User: The target is an Asp23 family protein from Actinomycetes: MTAPDLPTGTDVPTQSYGGEGTAAPDGTTADVVAAAVLAVPGVTGLHGGAFGEVGTYLPGRRVSGVRLGASTQVHVTVAMGSDVLAVAGQVRDTVSTLLGGPVEVVVEDITPTTPR
The starting antibody Fv is: VH: EVQLVESGGGLVQPGGSLRLSCAASGFTFSNYDMNWVRQAPGKGLEWVGEILNKKDGGTTHYAESVKGRFTISRDDSKNSLYLQMNSLKTEDTAVYYCARGLRVRLSEDTTLYILQPWGQGTTVTVSS VL: DIVMTQTPLSLSVTPGQPASISCKSSQSLENSDGIKGLNWVLQKPGQSPQRLIYEVSKRLSGVPDRFSGSGSGTDFTLKISRVEAEDVGVYYCMQGFYGITFGQGTKLEIK

Modelled complex:
Amino acid sequence: MTAPDLPTGTDVPTQSYGGEGTAAPDGTTADVVAAAVLAVPGVTGLHGGAFGEVGTYLPGRRVSGVRLGASTQVHVTVAMGSDVLAVAGQVRDTVSTLLGGPVEVVVEDITPTTPR
Amino acid sequence: EVQLVESGGGLVQPGGSLRLSCAASGFTFSNYDMNWVRQAPGKGLEWVGEILNKKDGGTTHYAESVKGRFTISRDDSKNSLYLQMNSLKTEDTAVYYCARGLRVRLSEDTTLYILQPWGQGTTVTVSS
Amino acid sequence: DIVMTQTPLSLSVTPGQPASISCKSSQSLENSDGIKGLNWVLQKPGQSPQRLIYEVSKRLSGVPDRFSGSGSGTDFTLKISRVEAEDVGVYYCMQGFYGITFGQGTKLEIK
């Protein structure tokens, strides 16, 4: 995401990261989605994509692995030994319950479980 | 597809008992809180109570209007939610919905609670 | 106990005209991070309730853009810019921070 375009004319940007064109500022929505996804059994983390391209930018921070829009994209890592399809299905169900819209879940990696 | 189907409604006399069931499919039932919400004829929605998922303690909570008379239980192996209604009153006449609860802990002082989806409802009529 | 109060309790609207529904809560529905726990739910005739709007103003997928929500703190509003026949039903505000509490409902009818 680039710095806000400084349009001339009648349109005035609301905030540095607001006004991206799909919805009102999504910062609190991205936090809610991230909290819900990380609570799904078998999810070991959110993943920003191979080049860090998947995320939601907020003032002074970023929510990795969550991209909001007409469709919500969630990229996760999953614990080794999990039923990967079941975990991804739970993530999809959780996020669609929160937002009501289409959700794409991408499992980026299989990781060792959290420290024992 | 996530679905909830209520059953067990019917006609019962005041003072009687009735047990409602809600069959769930399309999701991992044990991961979710479950709720009962009712709607008397011509009236608005009234929350009846909840049962938490087992990881969060499996505890039940009830609206004051039903406390002591209604008992919520669940069987995670059968993907089923139950409402045992005892000492029924005419005021308990309603359509009863089950609804899946999603609990998202946002901070130490804030938990967000969502009800989705809702079943189609089952009708309970309490009359002489 | 939190109380949710809706006004009006009934609306009769000519198709194509706007409608506005107010919801007031007895406690703030905004946490320290600005997250807001106010939702709008619609129950169409003969159907179970369905969510329309979450976090005050965010439409669920498939909800037409003629529906808009606004508000903060304890005062919230749902507006329908141009009511259509399919919009009939009962609208509830619902809070999700302090358990679950519904407003009394607002019945929307077409004149």
How does it sit?

Reply: All structures and binding outcomes here are model predictions, not measurements. H: and L: mark the antibody's heavy and light chains, each numbered sequentially; unprefixed residues are the target's.

The Fv straddles two helices. On one, H:N31 and H:Y32 hydrogen-bond to Q90, H:R100 pairs with D93, and H:L102 covers T94, T97 and L98. On the other, H:V104 meets A35 and A36, L:I35 rests against T28 and V32, and L:E55 hydrogen-bonds to T28.

User: Is H:Y32->N/H:L102->A likely to harm binding?

Reply: Yes, likely harmful, so the start remains the parent sequence. The tyrosine bonds to Q90 and D93, and the leucine covers the adjoining helix surface. Shorter side chains probably cannot reach, though the variant's pose is uncertain.

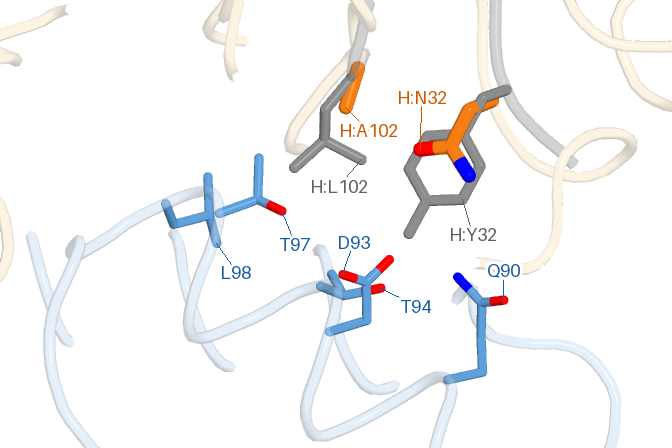
H:Y32->N/H:L102->A overlaid on the earlier pose near Q90, D93 and L98, with old side chains gray, new ones orange and target residues blue. Throughout, dashed lines are the polar contacts of just the one model drawn; the text goes by what most predictions agree on, which may be fewer bonds.

User: Say whether H:K55->R/H:Y113->N raises binding.

Reply: It does in the prediction, and this becomes the parent sequence. In CDR-H2, arginine reaches P41, where lysine has no stable contact. Neither residue at H:113 engages the target, which points to the arginine, although neither substitution is isolated.

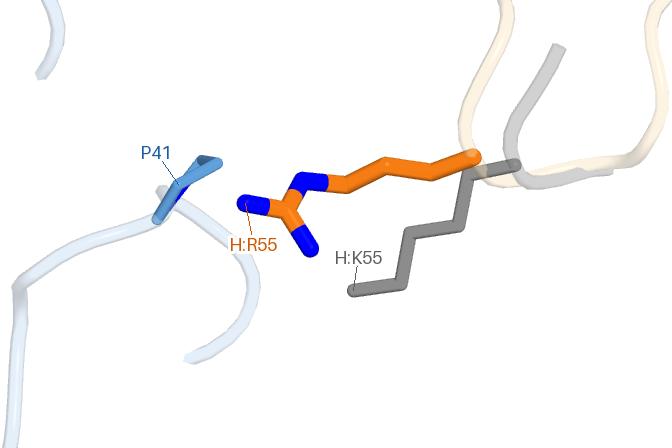
H:K55->R beside P41.

User: In which direction does H:R100->N/L:I35->M/L:E55->T push binding?

Reply: Sharply downward, as modelled. The substitutions remove the arginine that bonds to D93 and T97, the isoleucine against T28 and V32, and the glutamate that bonds to T28 and T29. No reliable pose emerges to show which loss matters.

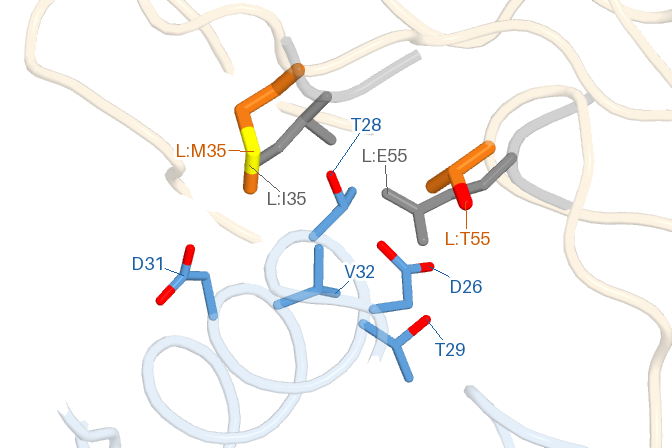
L:I35->M/L:E55->T near T28, T29 and V32.

User: What is the expected affinity change for L:I35->S/L:E55->H/L:K58->S?

Reply: A decrease. Histidine bonds to the G27 backbone and meets V32, but both serines only graze the target, giving up the isoleucine's packing and the lysine's salt bridge to D26. The Fv shifts, and H:L102 leaves L98.

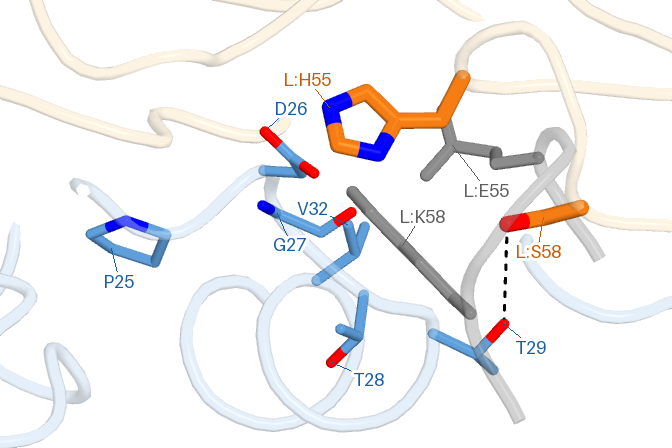
L:E55->H/L:K58->S near D26, G27, T29 and V32.

User: What happens to binding with H:Y32->T/H:R100->Y/H:L102->T?

Reply: It likely drops steeply. The three original residues line the helix from Q90 to L98. Losing their reach, charge and nonpolar bulk may undo that patch, but the variant cannot be placed with confidence.

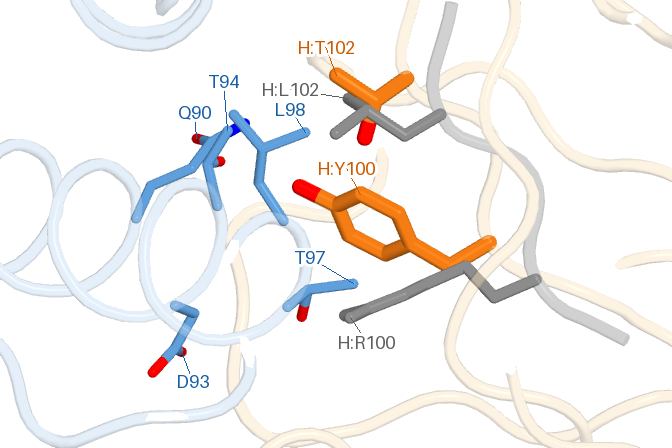
H:R100->Y/H:L102->T near D93, T97 and L98.

User: Could L:G34->D/L:Y54->G/L:S61->L give a tighter hold?

Reply: No, the predicted hold stays similar, and the parent sequence stands. Either residue at L:34 just brushes T28. Glycine loses the tyrosine's contact with L99, and L:L60 slips off G100. Perhaps in compensation, leucine at L:61 keeps the backbone bond to L99 while adding contact with G100 and G101.

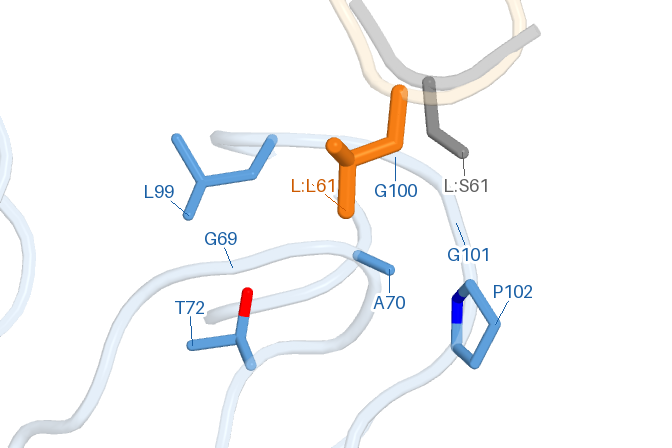
L:S61->L beside L99, G100 and G101.

User: Is L:Y54->F/L:E55->H/L:K58->H likely to be harmful?

Reply: No, likely very beneficial, and it becomes the parent sequence. The framework tyrosine meets only L99, whereas phenylalanine nestles among T29, V32, L98 and L99, bridging both helices. In CDR-L2, L:H55 lies against T28 and bonds to T29, while L:H58 trades the D26 salt bridge for packing against T29 and L99.

Shedding a hydroxyl and two charged groups plausibly suits this methyl-rich surface. The gain comes despite a shift that breaks both heavy-chain bonds to D93 and separates H:I114 from L98.

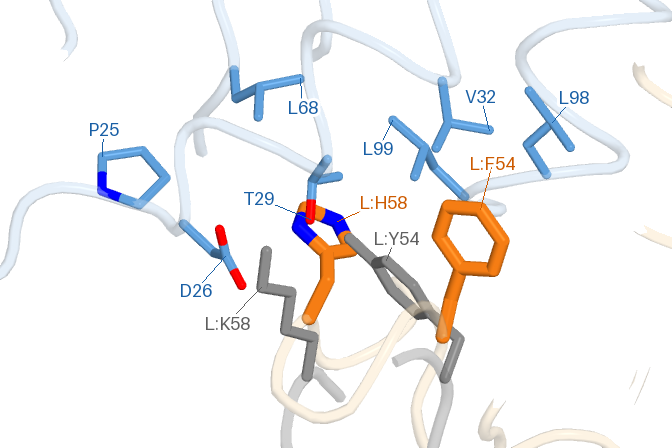
L:Y54->F/L:K58->H among T29, V32, L98 and L99.

User: Say whether H:L106->V/L:H55->F raises binding.

Reply: It doesn't; predicted binding falls greatly. Valine firms up a marginal contact with V32, and phenylalanine covers T28, T29 and V32 but cannot hydrogen-bond to T29. The larger ring may displace its neighbours, since L:F54 loses T29 and V32, and L:H58 loses T29.

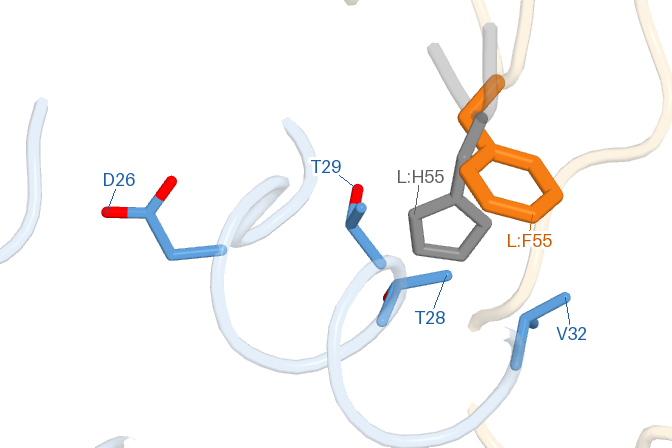
L:H55->F near T28, T29 and V32.

User: In which direction does H:R55->K/L:H55->E push binding?

Reply: Downward, by prediction. Lysine hardly reaches P41, and glutamate bonds to T28 instead of T29. New contacts from H:L112 to V32 and L:I35 to T28 apparently do not make up for these two reversions.

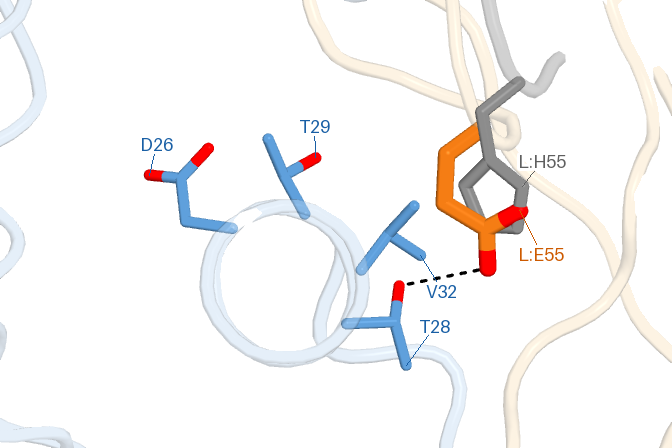
L:H55->E beside T28 and T29.

User: What affinity change is expected for H:L102->T/L:I35->N?

Reply: A large decrease. Threonine keeps T97 but loses L98, while asparagine sets a polar amide against nonpolar V32. Other CDR-H3 residues take up L98, but the shifted heavy chain loses its hydrogen bonds to Q90 and T97.

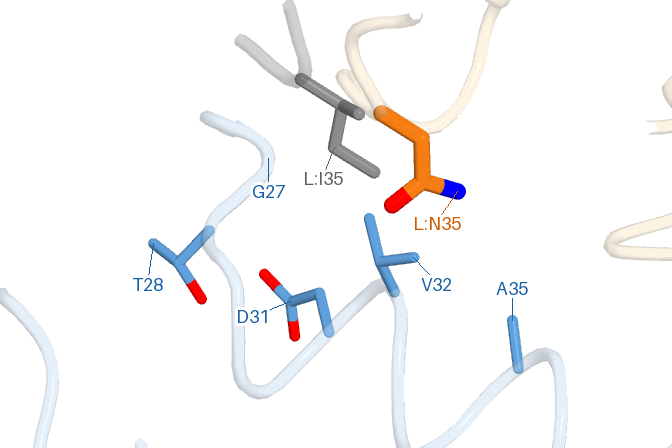
L:I35->N near T28, D31 and V32.

User: What happens to binding in the H:V104->Y/L:H55->V/L:S61->K variant?

Reply: It likely goes far down. Bulky tyrosine exchanges A35 for L98, valine cannot keep histidine's bond to T29, and L:61 loses its backbone bond to L99. The Q90 bonds also break as the pose moves, so several causes are plausible.

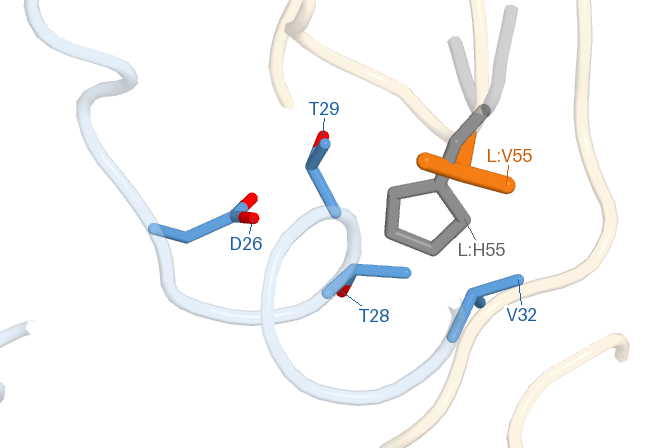
L:H55->V beside T28 and T29.

User: Could H:L102->F/L:I35->N tighten the hold?

Reply: No, the modelled hold is much looser. Phenylalanine keeps L98 and swaps T97 for A36 and T94, asparagine only skims V32, and H:N31 loses Q90. Both variants containing L:I35->N fare badly, suggesting that V32 prefers a nonpolar partner, though both also alter H:L102.

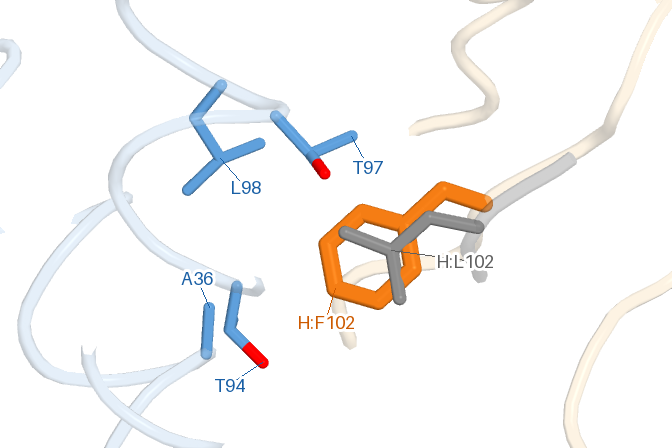
H:L102->F among A36, T94, T97 and L98.

User: Is L:H55->E/L:H58->K likely to hurt binding?

Reply: Yes, likely severely. Lysine regains the D26 salt bridge, but glutamate makes only glancing contacts, and the histidines' packing against T28, T29 and L99 disappears. L:F54 is still present, so it cannot deliver the earlier gain alone.

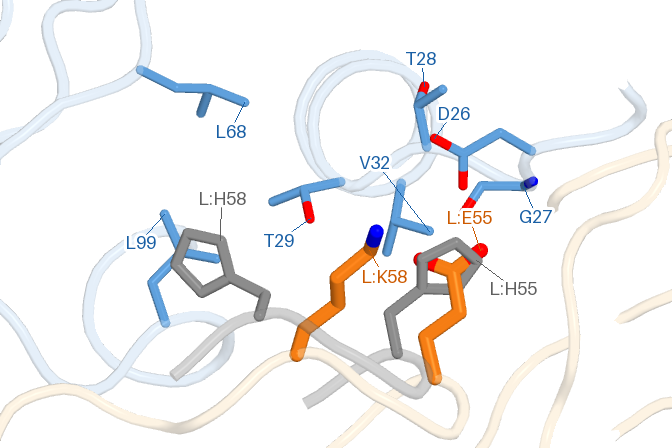
L:H55->E/L:H58->K near D26, T28, T29 and L99.

User: Say whether H:L102->F/L:H55->E/L:H58->N raises binding.

Reply: It doesn't; computed binding is far lower, in a different pose. Phenylalanine covers T94, T97 and L98, but glutamate scarcely engages, and asparagine bonds to T29 without reaching L99. Losing both histidines may again be the cost.

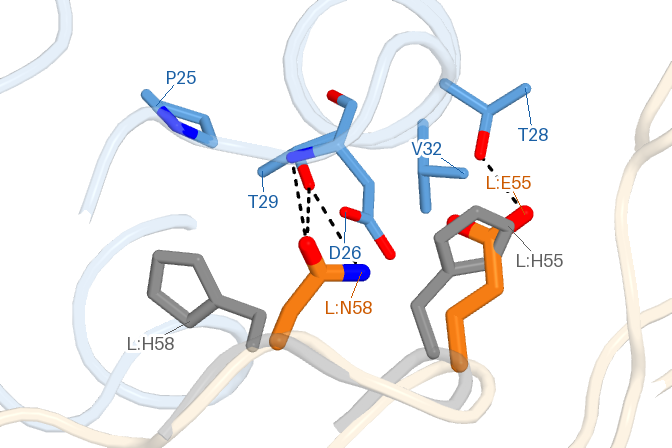
L:H55->E/L:H58->N near T28 and T29, with the old binder overlaid on the new pose.

User: In which direction does H:R100->Q/H:L106->P push binding?

Reply: Nowhere much; predicted binding stays put, as does the parent sequence. Glutamine preserves the bond to T97, so the charge seems dispensable here. Proline, like leucine, sits at the fringe. Extra packing by H:Y32 and H:V104 may offset the lost Q90 bonds and L:I35's departure from V32.

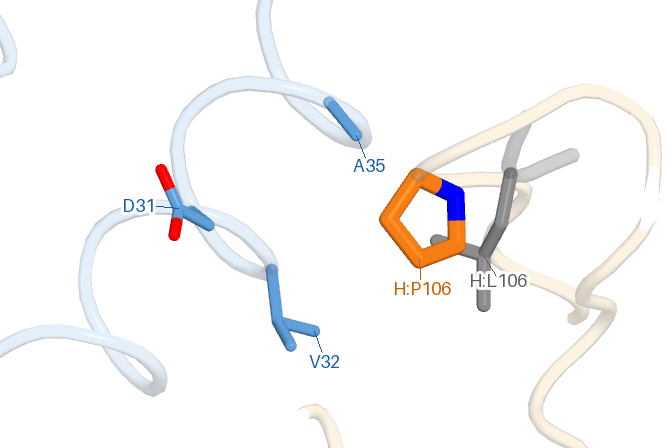
H:L106->P near D31, V32 and A35.

User: Which design comes out best?

Reply: The one carrying H:K55->R/H:Y113->N/L:Y54->F/L:E55->H/L:K58->H, with a confidently modelled interface and far better predicted binding than the start: VH: EVQLVESGGGLVQPGGSLRLSCAASGFTFSNYDMNWVRQAPGKGLEWVGEILNKRDGGTTHYAESVKGRFTISRDDSKNSLYLQMNSLKTEDTAVYYCARGLRVRLSEDTTLNILQPWGQGTTVTVSS VL: DIVMTQTPLSLSVTPGQPASISCKSSQSLENSDGIKGLNWVLQKPGQSPQRLIFHVSHRLSGVPDRFSGSGSGTDFTLKISRVEAEDVGVYYCMQGFYGITFGQGTKLEIK

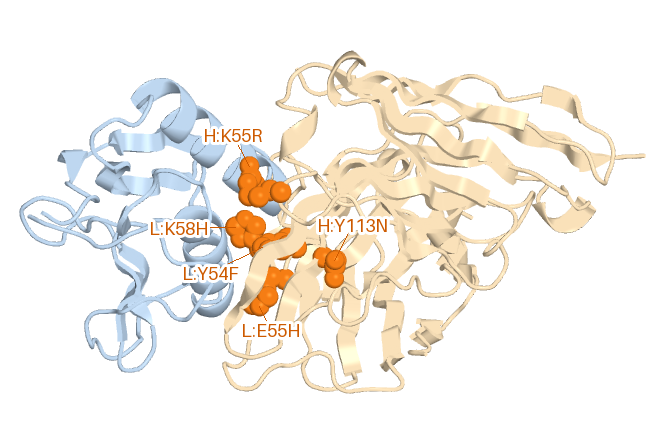
The final complex, with the target pale blue, the binder pale orange and side chains that differ from the start as orange spheres.

User: What does this target want from a binder?

Reply: The predictions favor close, largely uncharged packing across T28, T29, V32, L98 and L99. Three rings supply it together: phenylalanine at L:54, a hydrogen-bonding histidine at L:55 and another histidine at L:58. Beside them, L:R51 and L:S61 bond to the target backbone from T97 to L99.

They also favor keeping aliphatic side chains at H:102, H:104 and L:35, a hydrogen-bond partner for T97 at H:100, and possibly arginine at H:55 against P41. Salt bridges to D26 and D93 appear expendable.

The changes to avoid are glutamate, valine or phenylalanine at L:55, polar residues at L:35, and smaller or aromatic replacements for H:L102. Every variant combines substitutions, so these preferences at single positions remain inferences.